# Editing a nanobody against an ArsR-type helix-turn-helix protein

The target was the HTH arsR-type domain-containing protein from Rickettsiaceae bacterium 4572_127.

Target sequence: MYSINTNFNVIFKAISYKTRTDILKLISKQNNLCLMDLTEKLKMGKQTLEFHLKILKSAGLIISKRSKEKILLSCNKKQINSCFKEFTKFIN

Starting nanobody, numbered sequentially along the chain: QVQLQESGGGLVQTGGSLRLSCKASGRTSFTYEMAWSRQAPGKQREFVASINWDDGETYYSGSVKGRFTVSRDNAKETVYLQMNDLKPEDSAVYYCAAEVFGLFSSGSEGKEYWGRGTQVTVSS

Computed backbone of the complex, before any changes:
């Protein structure tokens, strides 16, 4: 288990934009979506989607895994939960 | 777009240990998996171990399970292979690989990058 070196600013910036929270909500509800599925469901161009995914991935908020010919995306709920738990401790 | 540099290889006696490192550089933000493979002279390259970059999940070939440990340091963009209880049959060139996601013109959602390899030689 990799220990989280929490950078609250990076994570909070990543989730404080509607497009990125929409992405996280979508992939948290459906764990079988690839990049092509996301462009279609979100009505978003490839470059725009990759821009937002880069921000989410750099914050540790998405997990990517290969399944056959596709790479499927899921939400890193453990990282999100840990961030809020640790932030609450930090300010107390 | 991703460059990989292996290090830590060398000559070691049977029963010894080595730690390999693989430093990733370039456009690494879309890396989702890193792996070690090896190739002995006259043999096909074979999978050794892998680690998911996002959640740290690991996989090992049967021939190295229990003796080798793959790990990562995301801050250093580095993956490691700790090799214990080495045997002569472990002698090979060890290659690091990274898989990167994105939509590519070839129709594949992933692309694989390889390092140049590092030699491990286990003597009797």
């Amino acid at each position: 288990m990799y220990s989280i070196n929490t950078n609250f600013n990076v994570i909070f910036k990543a989730i404080s934009y509607k497009t990125r929270t929409d992405i996280l909500k979508l992939i948290s509800k459906q764990n079988n979506l690839c990049l092509m599925d996301l462009t279609e469901k979100l009505k978003m161009g490839k470059q725009t989607l990759e821009f937002h995914l880069k921000i989410l991935k750099s914050a540790g908020l998405i997990i990517s895994k290969r399944s056959k010919e596709k790479i499927l995306l899921s939400c890193n709920k453990k990282q999100i939960n840990s961030c809020f738990k640790e932030f609450t401790k930090f300010i107390n | 777009q991703v460059q990989l540099q292996e290090s830590g290889g060398g000559l070691v006696q049977t029963g010894g240990s080595l730690r390999l490192s693989c430093k990733a550089s370039g456009r690494t933000s879309f890396t989702y998996e890193m792996a070690w493979s090896r190739q002995a002279p006259g043999k096909q390259r074979e999978f050794v171990a892998s680690i998911n970059w996002d959640d740290g999940e690991t996989y090992y070939s049967g021939s190295v399970k229990g003796r080798f440990t793959v790990s990562r340091d995301n801050a250093k963009e580095t993956v490691y292979l700790q090799m214990n209880d080495l045997k002569p049959e472990d002698s090979a060139v060890y290659y690091c690989a990274a898989e990167v996601f994105g939509l590519f013109s070839s129709g594949s959602e992933g692309k694989e990058y390889w390092g140049r390899g590092t030699q491990v030689t286990v003597s009797s």

All structures and outcomes here came from computed predictions, not from measurements.

## CDR3 and CDR1 near target R66

Trial 1 made E99R in CDR3, and the variant outperformed the starting design in silico. E99 had formed a salt bridge with target R66, whereas the arginine found no lasting partner, and binder E109 lost its hydrogen bond to the backbone of target I71. These contacts did not explain the gain. E99R was carried forward.

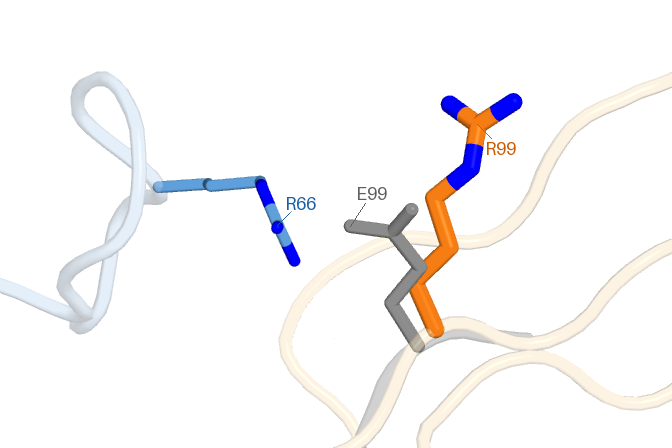
E99R beside target R66, with the old side chain in gray, the new one in orange and target residues in blue. Here and below, any dashes link polar atoms that lie close in one sampled model; only those that persist from model to model count as bonds in the text.

Trial 2 combined E33Q+F101Y, in CDR1 and CDR3, and was predicted to bind far worse than the best design so far. E33 had made no steady contact, while F101 had rested against target L35, S64 and I71. The variant could not be placed reliably. A hydroxyl may have been costly in that largely nonpolar patch, but its effect could not be separated from the lost charge at position 33.

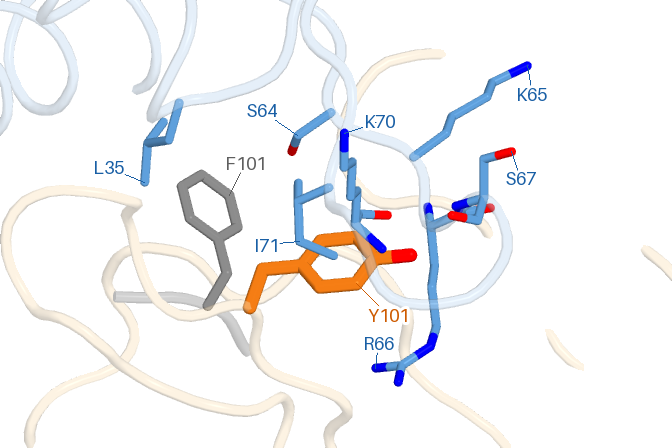
F101Y, overlaid on the earlier design's pose, near target L35, S64 and I71.

## CDR2 beside target K65

Trial 3, D55W in CDR2, brought a large predicted loss. D55 had lain against target I63 and formed a salt bridge with K65, both on a strand. With tryptophan, no dependable binding pose emerged. The bulky, neutral ring could not replace the ion pair and may also have been hard to accommodate.

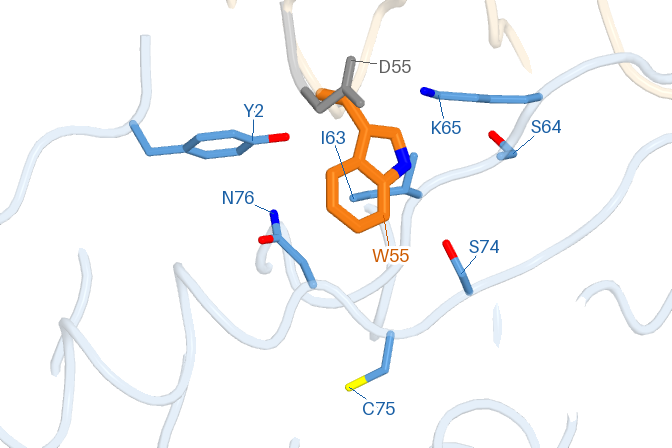
D55W, overlaid on the earlier design's pose, near target I63, S64 and K65.

## CDR1 and CDR3 across strand and helix

In trial 4, Y32E+F104K in CDR1 and CDR3 made the modelled interaction much weaker. Y32 had covered target S64, R66 and I71 and hydrogen-bonded to R66, but glutamate only grazed them. F104 had leaned on target Q47 and E50, whereas lysine held no steady contact. Binder R99 also came up against the like-charged target R66. Lost packing was a plausible cause, though neither edit was tested alone.

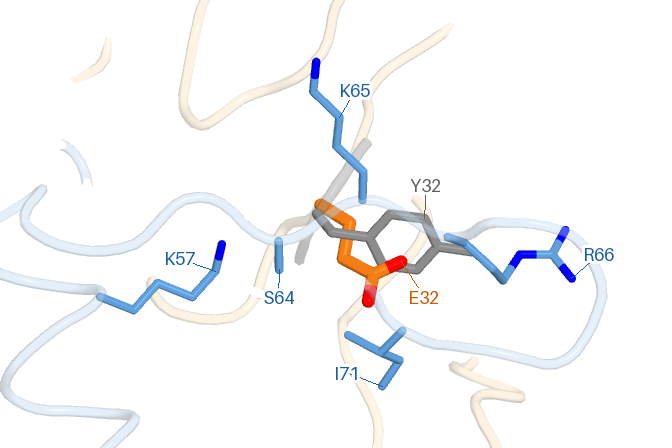
Y32E with target S64, R66 and I71.

Trial 5 introduced L103K in CDR3, which underperformed in silico. Leucine had packed against target L35, K46 and E50, and lysine kept only the contact with E50, without forming a salt bridge. Despite its charged residues, this patch seemed to favor a hydrophobic partner. Lysine and glutamate both have hydrocarbon stems on which a nonpolar side chain can rest.

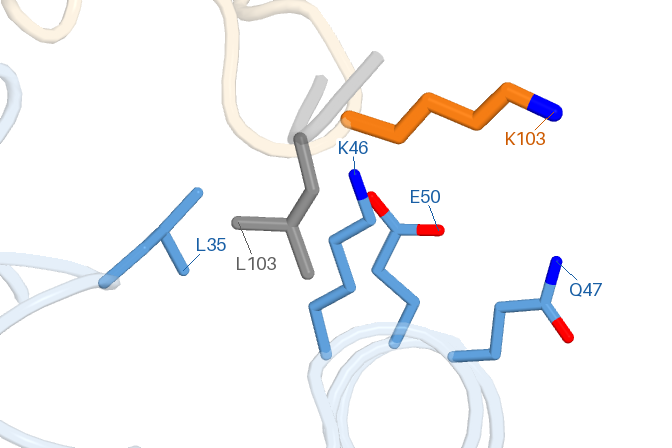
L103K with target L35, K46 and E50.

With T31D in CDR1, the trial 6 variant was expected to be a weaker binder. The backbone of T31 had hydrogen-bonded to target K57, which the aspartate hardly reached. Binder F30 also lost target L53, and binder F101 lost target L35. An acid near a lysine can look attractive, but here it probably disturbed how the loop sat.

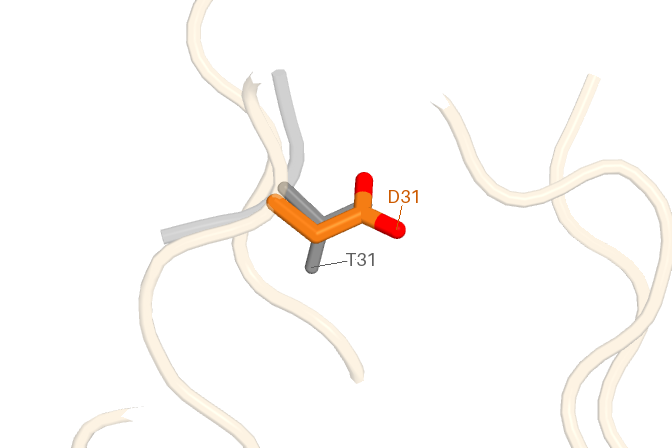
T31D, with no target residue close enough to be drawn.

## CDR2 and CDR1 around target K57

Trial 7 tested D54Y in CDR2, and the predicted loss was large. D54 had formed a salt bridge with target K57, touched I63 and hydrogen-bonded to both the backbone and side chain of S64. The tyrosine variant had no reliable pose. A compact carboxylate can pair with a charge and accept several hydrogen bonds at once, a role that a phenol ring probably could not fill.

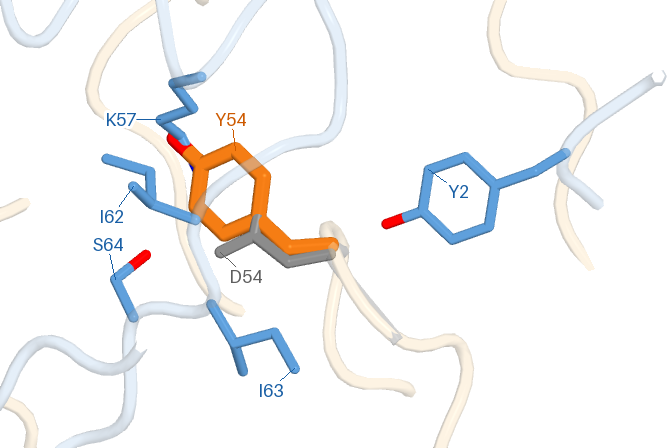
D54Y, overlaid on the earlier design's pose, near target K57, I63 and S64.

Trial 8, F30G in CDR1, was predicted to bind far worse. The phenyl ring had lain across E50, L53 and K54 on a target helix, and without it the nanobody's placement became uncertain. Glycine removes the packing surface and makes a backbone more flexible, and either effect could have contributed.

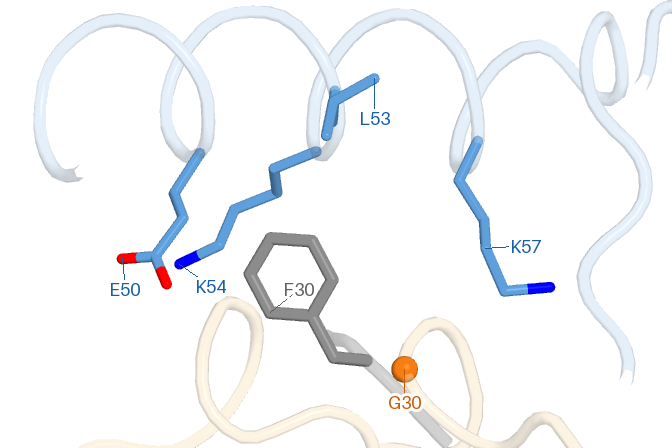
F30G with target E50, L53 and K54.

Trial 9 paired Y32D+D54S and underperformed by a wide margin in silico. Position 32 gave up its packing against target S64, R66 and I71 for a salt bridge with K57 and a hydrogen bond to S64. Binder S54 retained only the contact with target I63. The pose shifted, taking binder F30 off target E50 and L53 and onto S58. The new salt bridge apparently did not make up for the disrupted arrangement.

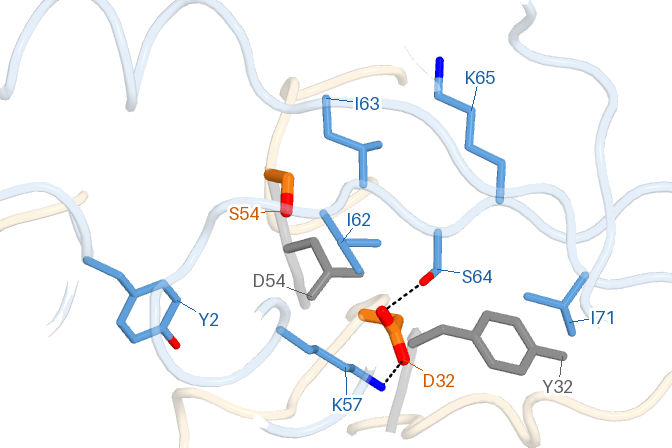
Y32D+D54S with target K57, I63, S64 and I71.

## The surface around target S64 and I71

In trial 10, F101L in CDR3 weakened the modelled interaction. Leucine still met target S64 and I71 but no longer touched L35. Hydrophobic character alone seemed insufficient here, since spanning the patch probably took the longer reach of the ring.

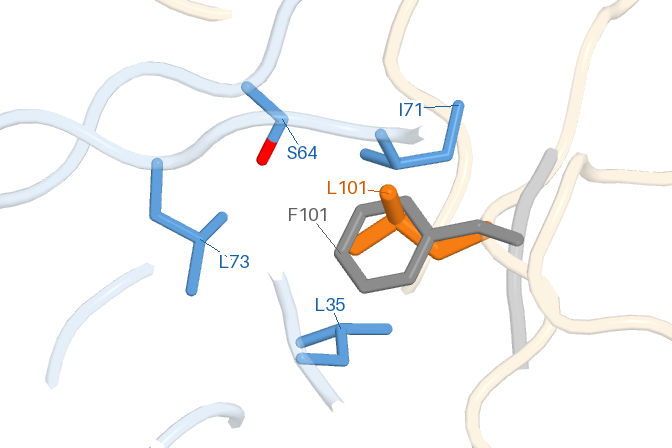
F101L with target L35, S64 and I71.

Trial 11 made Y32H, giving a variant expected to be a much weaker binder. Histidine only brushed target S64 and R66, losing tyrosine's hydrogen bond and its contact with I71. CDR3 contacts changed too, as binder F101 left target L35 and met R66. As with the acids tried at position 32, a more polar side chain may have packed poorly on this surface.

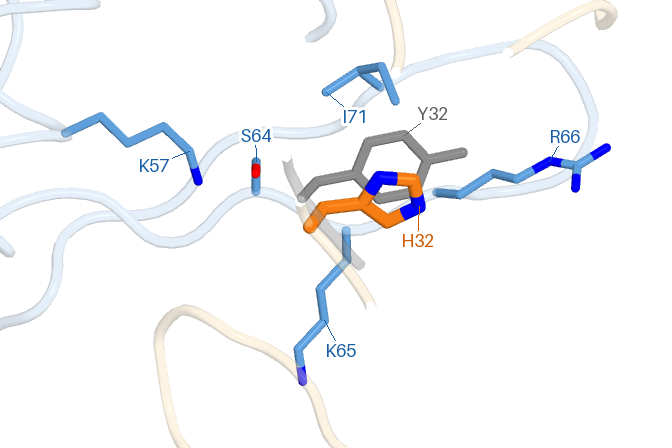
Y32H with target S64, R66 and I71.

## CDR2 along the target strand

Trial 12, D54E, produced a large predicted loss. The charge was unchanged, yet no trustworthy pose replaced the one in which aspartate had engaged target K57, I63 and S64. In this design, the extra methylene may have put the carboxylate out of register with its partners.

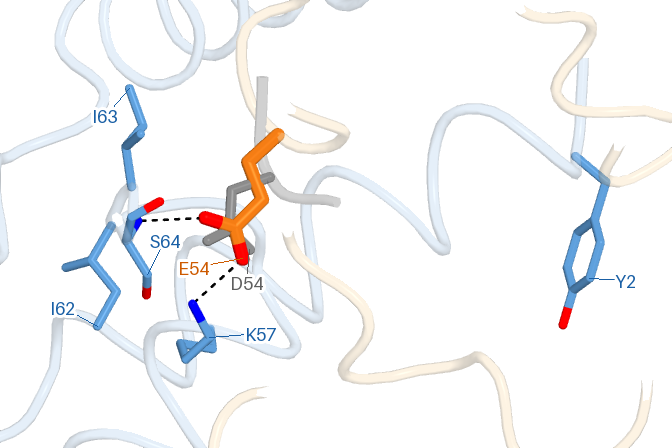
D54E with target K57, I63 and S64.

With D55Y in trial 13, the modelled interaction became far weaker. Aspartate had contacted target I63 and K65, whereas the tyrosine variant could not be positioned with confidence. Together with D55W, this suggested that a small acid suited the site beside the lysine better than a large aromatic group.

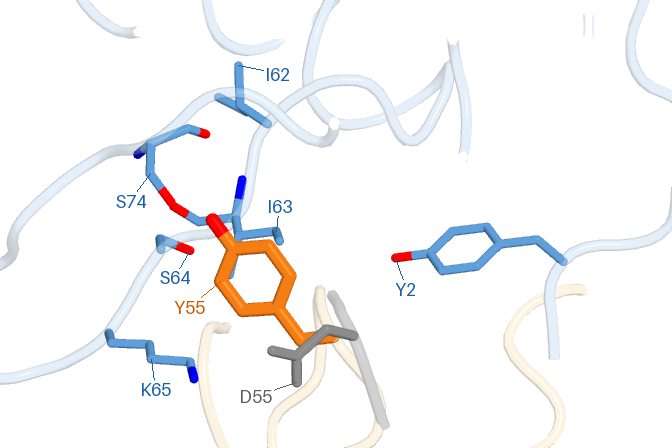
D55Y, overlaid on the earlier design's pose, near target I63 and K65.

## Loop positions bordering the interface

Trial 14 made V100A in CDR3 and was predicted to bind worse. Neither residue touched the target consistently, so the contacts offered no explanation. Valine may have helped shape the loop that presented binder F101. The best design so far still carried only E99R.

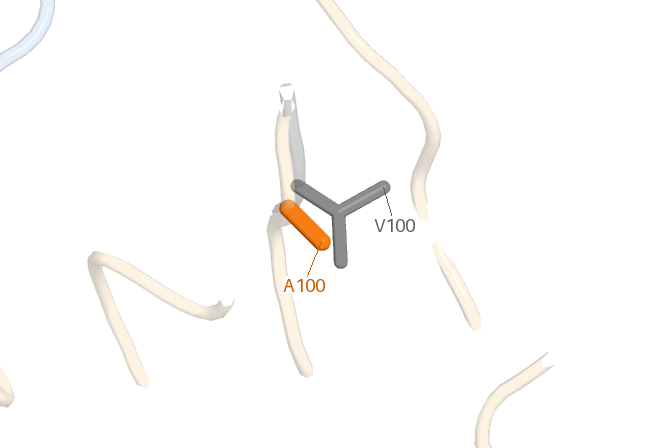
V100A, with no target residue near enough to be shown.

Trial 15 made E33D in CDR1 and was predicted to bind better. Neither acid touched the target consistently, but contacts changed elsewhere. Binder L103 gained packing against target M36 and a backbone hydrogen bond to K46, while giving up packing against E50. The backbone of binder G107 bonded to target K70, and binder N52 lost touch with target K65. The shorter side chain may have acted indirectly, letting the loops settle differently. E33D was kept alongside E99R.

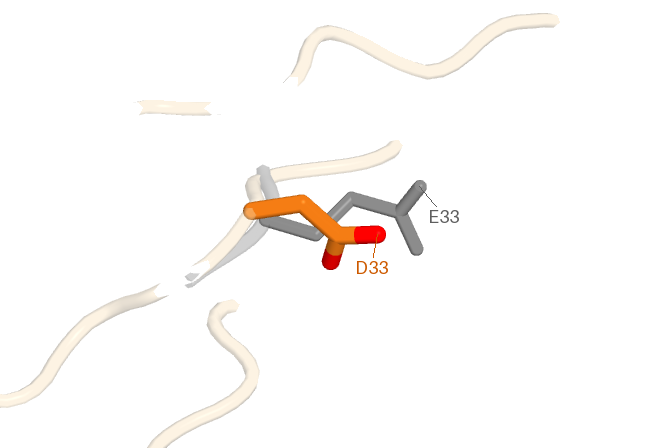
E33D, with no target residue near enough to be shown.

## The helical patch around target L35 and M36

Trial 16, L103M, left predicted binding essentially unchanged. Methionine preserved leucine's packing against target L35, M36 and K46 and the backbone hydrogen bonds to K46 and E50, and it also reached T39. However, binder G107 lost its bond to target K70, and binder E109 lost its hold on target L35. Gains and losses may have cancelled out, and the edit was not kept.

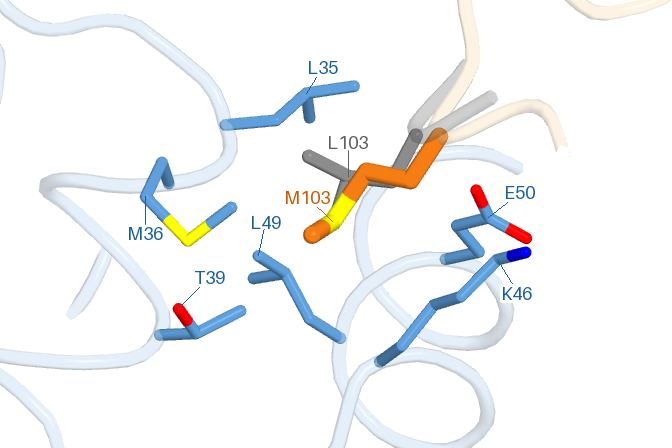
L103M with target L35, M36, T39 and K46.

Trial 17 combined Y32V+L103F and yielded a predicted gain. Phenylalanine extended leucine's packing to target T39, L49 and E50, keeping the backbone hydrogen bond to E50 but not the one to K46. Valine stayed against target S64 and I71 and exchanged R66 for K65. Target R66 formed a salt bridge with binder E112, although it also lay near the like charge of binder R99.

Fuller coverage of the helical patch was a plausible reason, but neither edit could be credited alone. The result did show that position 32 could do without a ring in this combination. Both edits joined the best design so far.

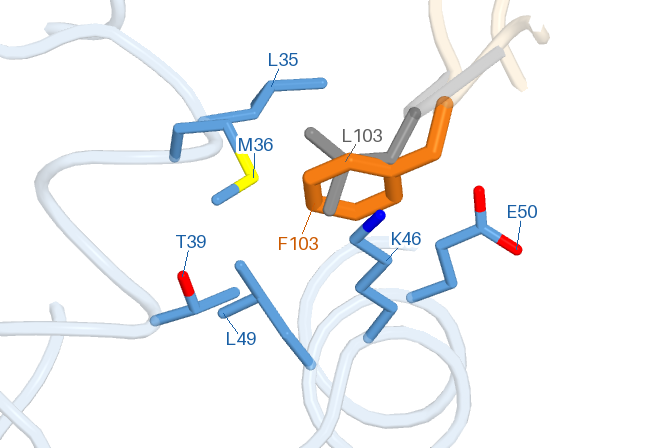
L103F with target L35, M36, T39, K46, L49 and E50.

## CDR1 and CDR2 at target K54 and K57

Trial 18, F30D+D54E, underperformed in silico. Binder D30 formed a salt bridge with target K54 but lost the ring's contacts with E50 and L53, and binder R27 came close to that same positively charged lysine. Binder E54 maintained aspartate's bonds to target K57 and S64, so glutamate could fit in this setting, in contrast to trial 12. Lost helix packing may have outweighed the new ion pair, though the two edits were not separated in this design.

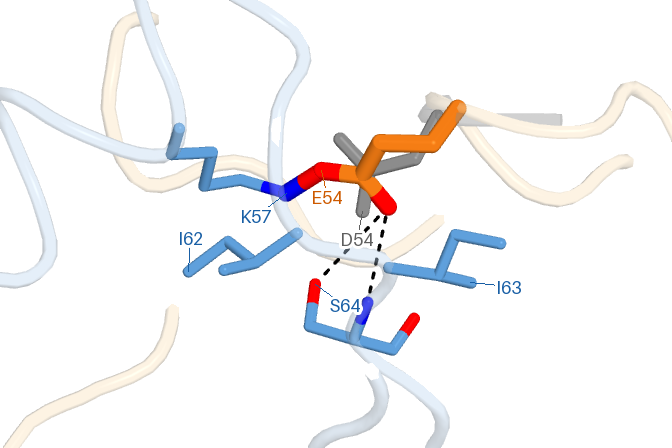
D54E with target K57, I62, I63 and S64.

Trial 19 made D54G, and the variant was expected to be a far weaker binder. Glycine removed the side chain that had linked target K57, I63 and S64, and no convincing pose remained. This supported the inference that the carboxylate helped anchor CDR2.

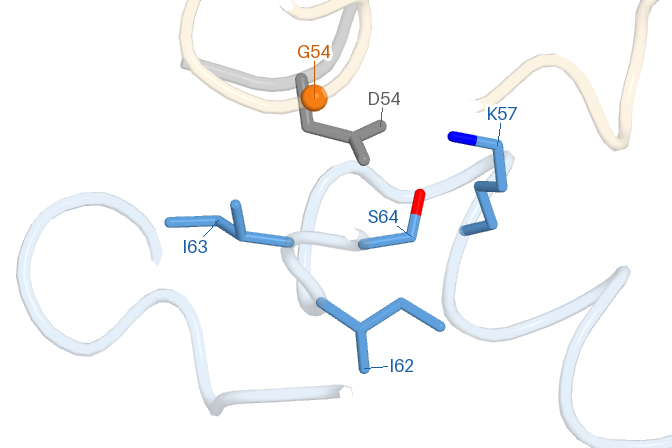
D54G, overlaid on the earlier design's pose, near target K57, I63 and S64.

## The whole interface

The best design overall came from trial 17 and carried Y32V+E33D+E99R+L103F. It was predicted to bind far better than the starting nanobody, with a confidently modelled interface. In that model, binder D33 formed a salt bridge with target R66, and binder R99 hydrogen-bonded to the backbone of target K68. Neither contact had been steady when those edits were first made.

Final sequence: QVQLQESGGGLVQTGGSLRLSCKASGRTSFTVDMAWSRQAPGKQREFVASINWDDGETYYSGSVKGRFTVSRDNAKETVYLQMNDLKPEDSAVYYCAARVFGFFSSGSEGKEYWGRGTQVTVSS

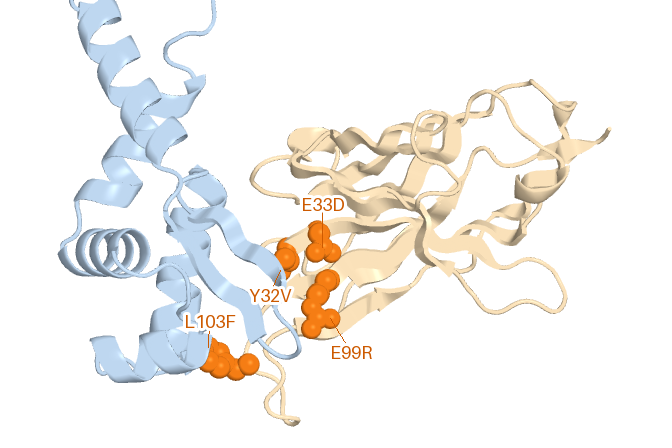
The final complex, with the target in pale blue, the binder in pale orange and the side chains changed from the start as orange spheres.

The predictions favored a binder that combined hydrophobic packing with well-placed acids. Phenylalanine suited binder position 30 against target E50, L53 and K54, position 101 between target L35 and I71, and position 103 on the patch around target M36 and L49. Binder position 32 accepted tyrosine or, alongside L103F, valine. Aspartate was preferred at binder position 54, facing target K57 and S64, and at position 55, facing target K65. Binder D33, R99 and V100 were also favored, for reasons the contacts left uncertain.

The predictions argued against aromatic replacements for D54 and D55 in the binder, changing the length of its D54, shrinking its F30 or F101, and putting aspartate at position 31 or lysine at 103. Variants with histidine or an acid at position 32 also fared poorly. Although this target site was rich in lysines, variants that traded existing packing for a new salt bridge to one of them were predicted to bind worse.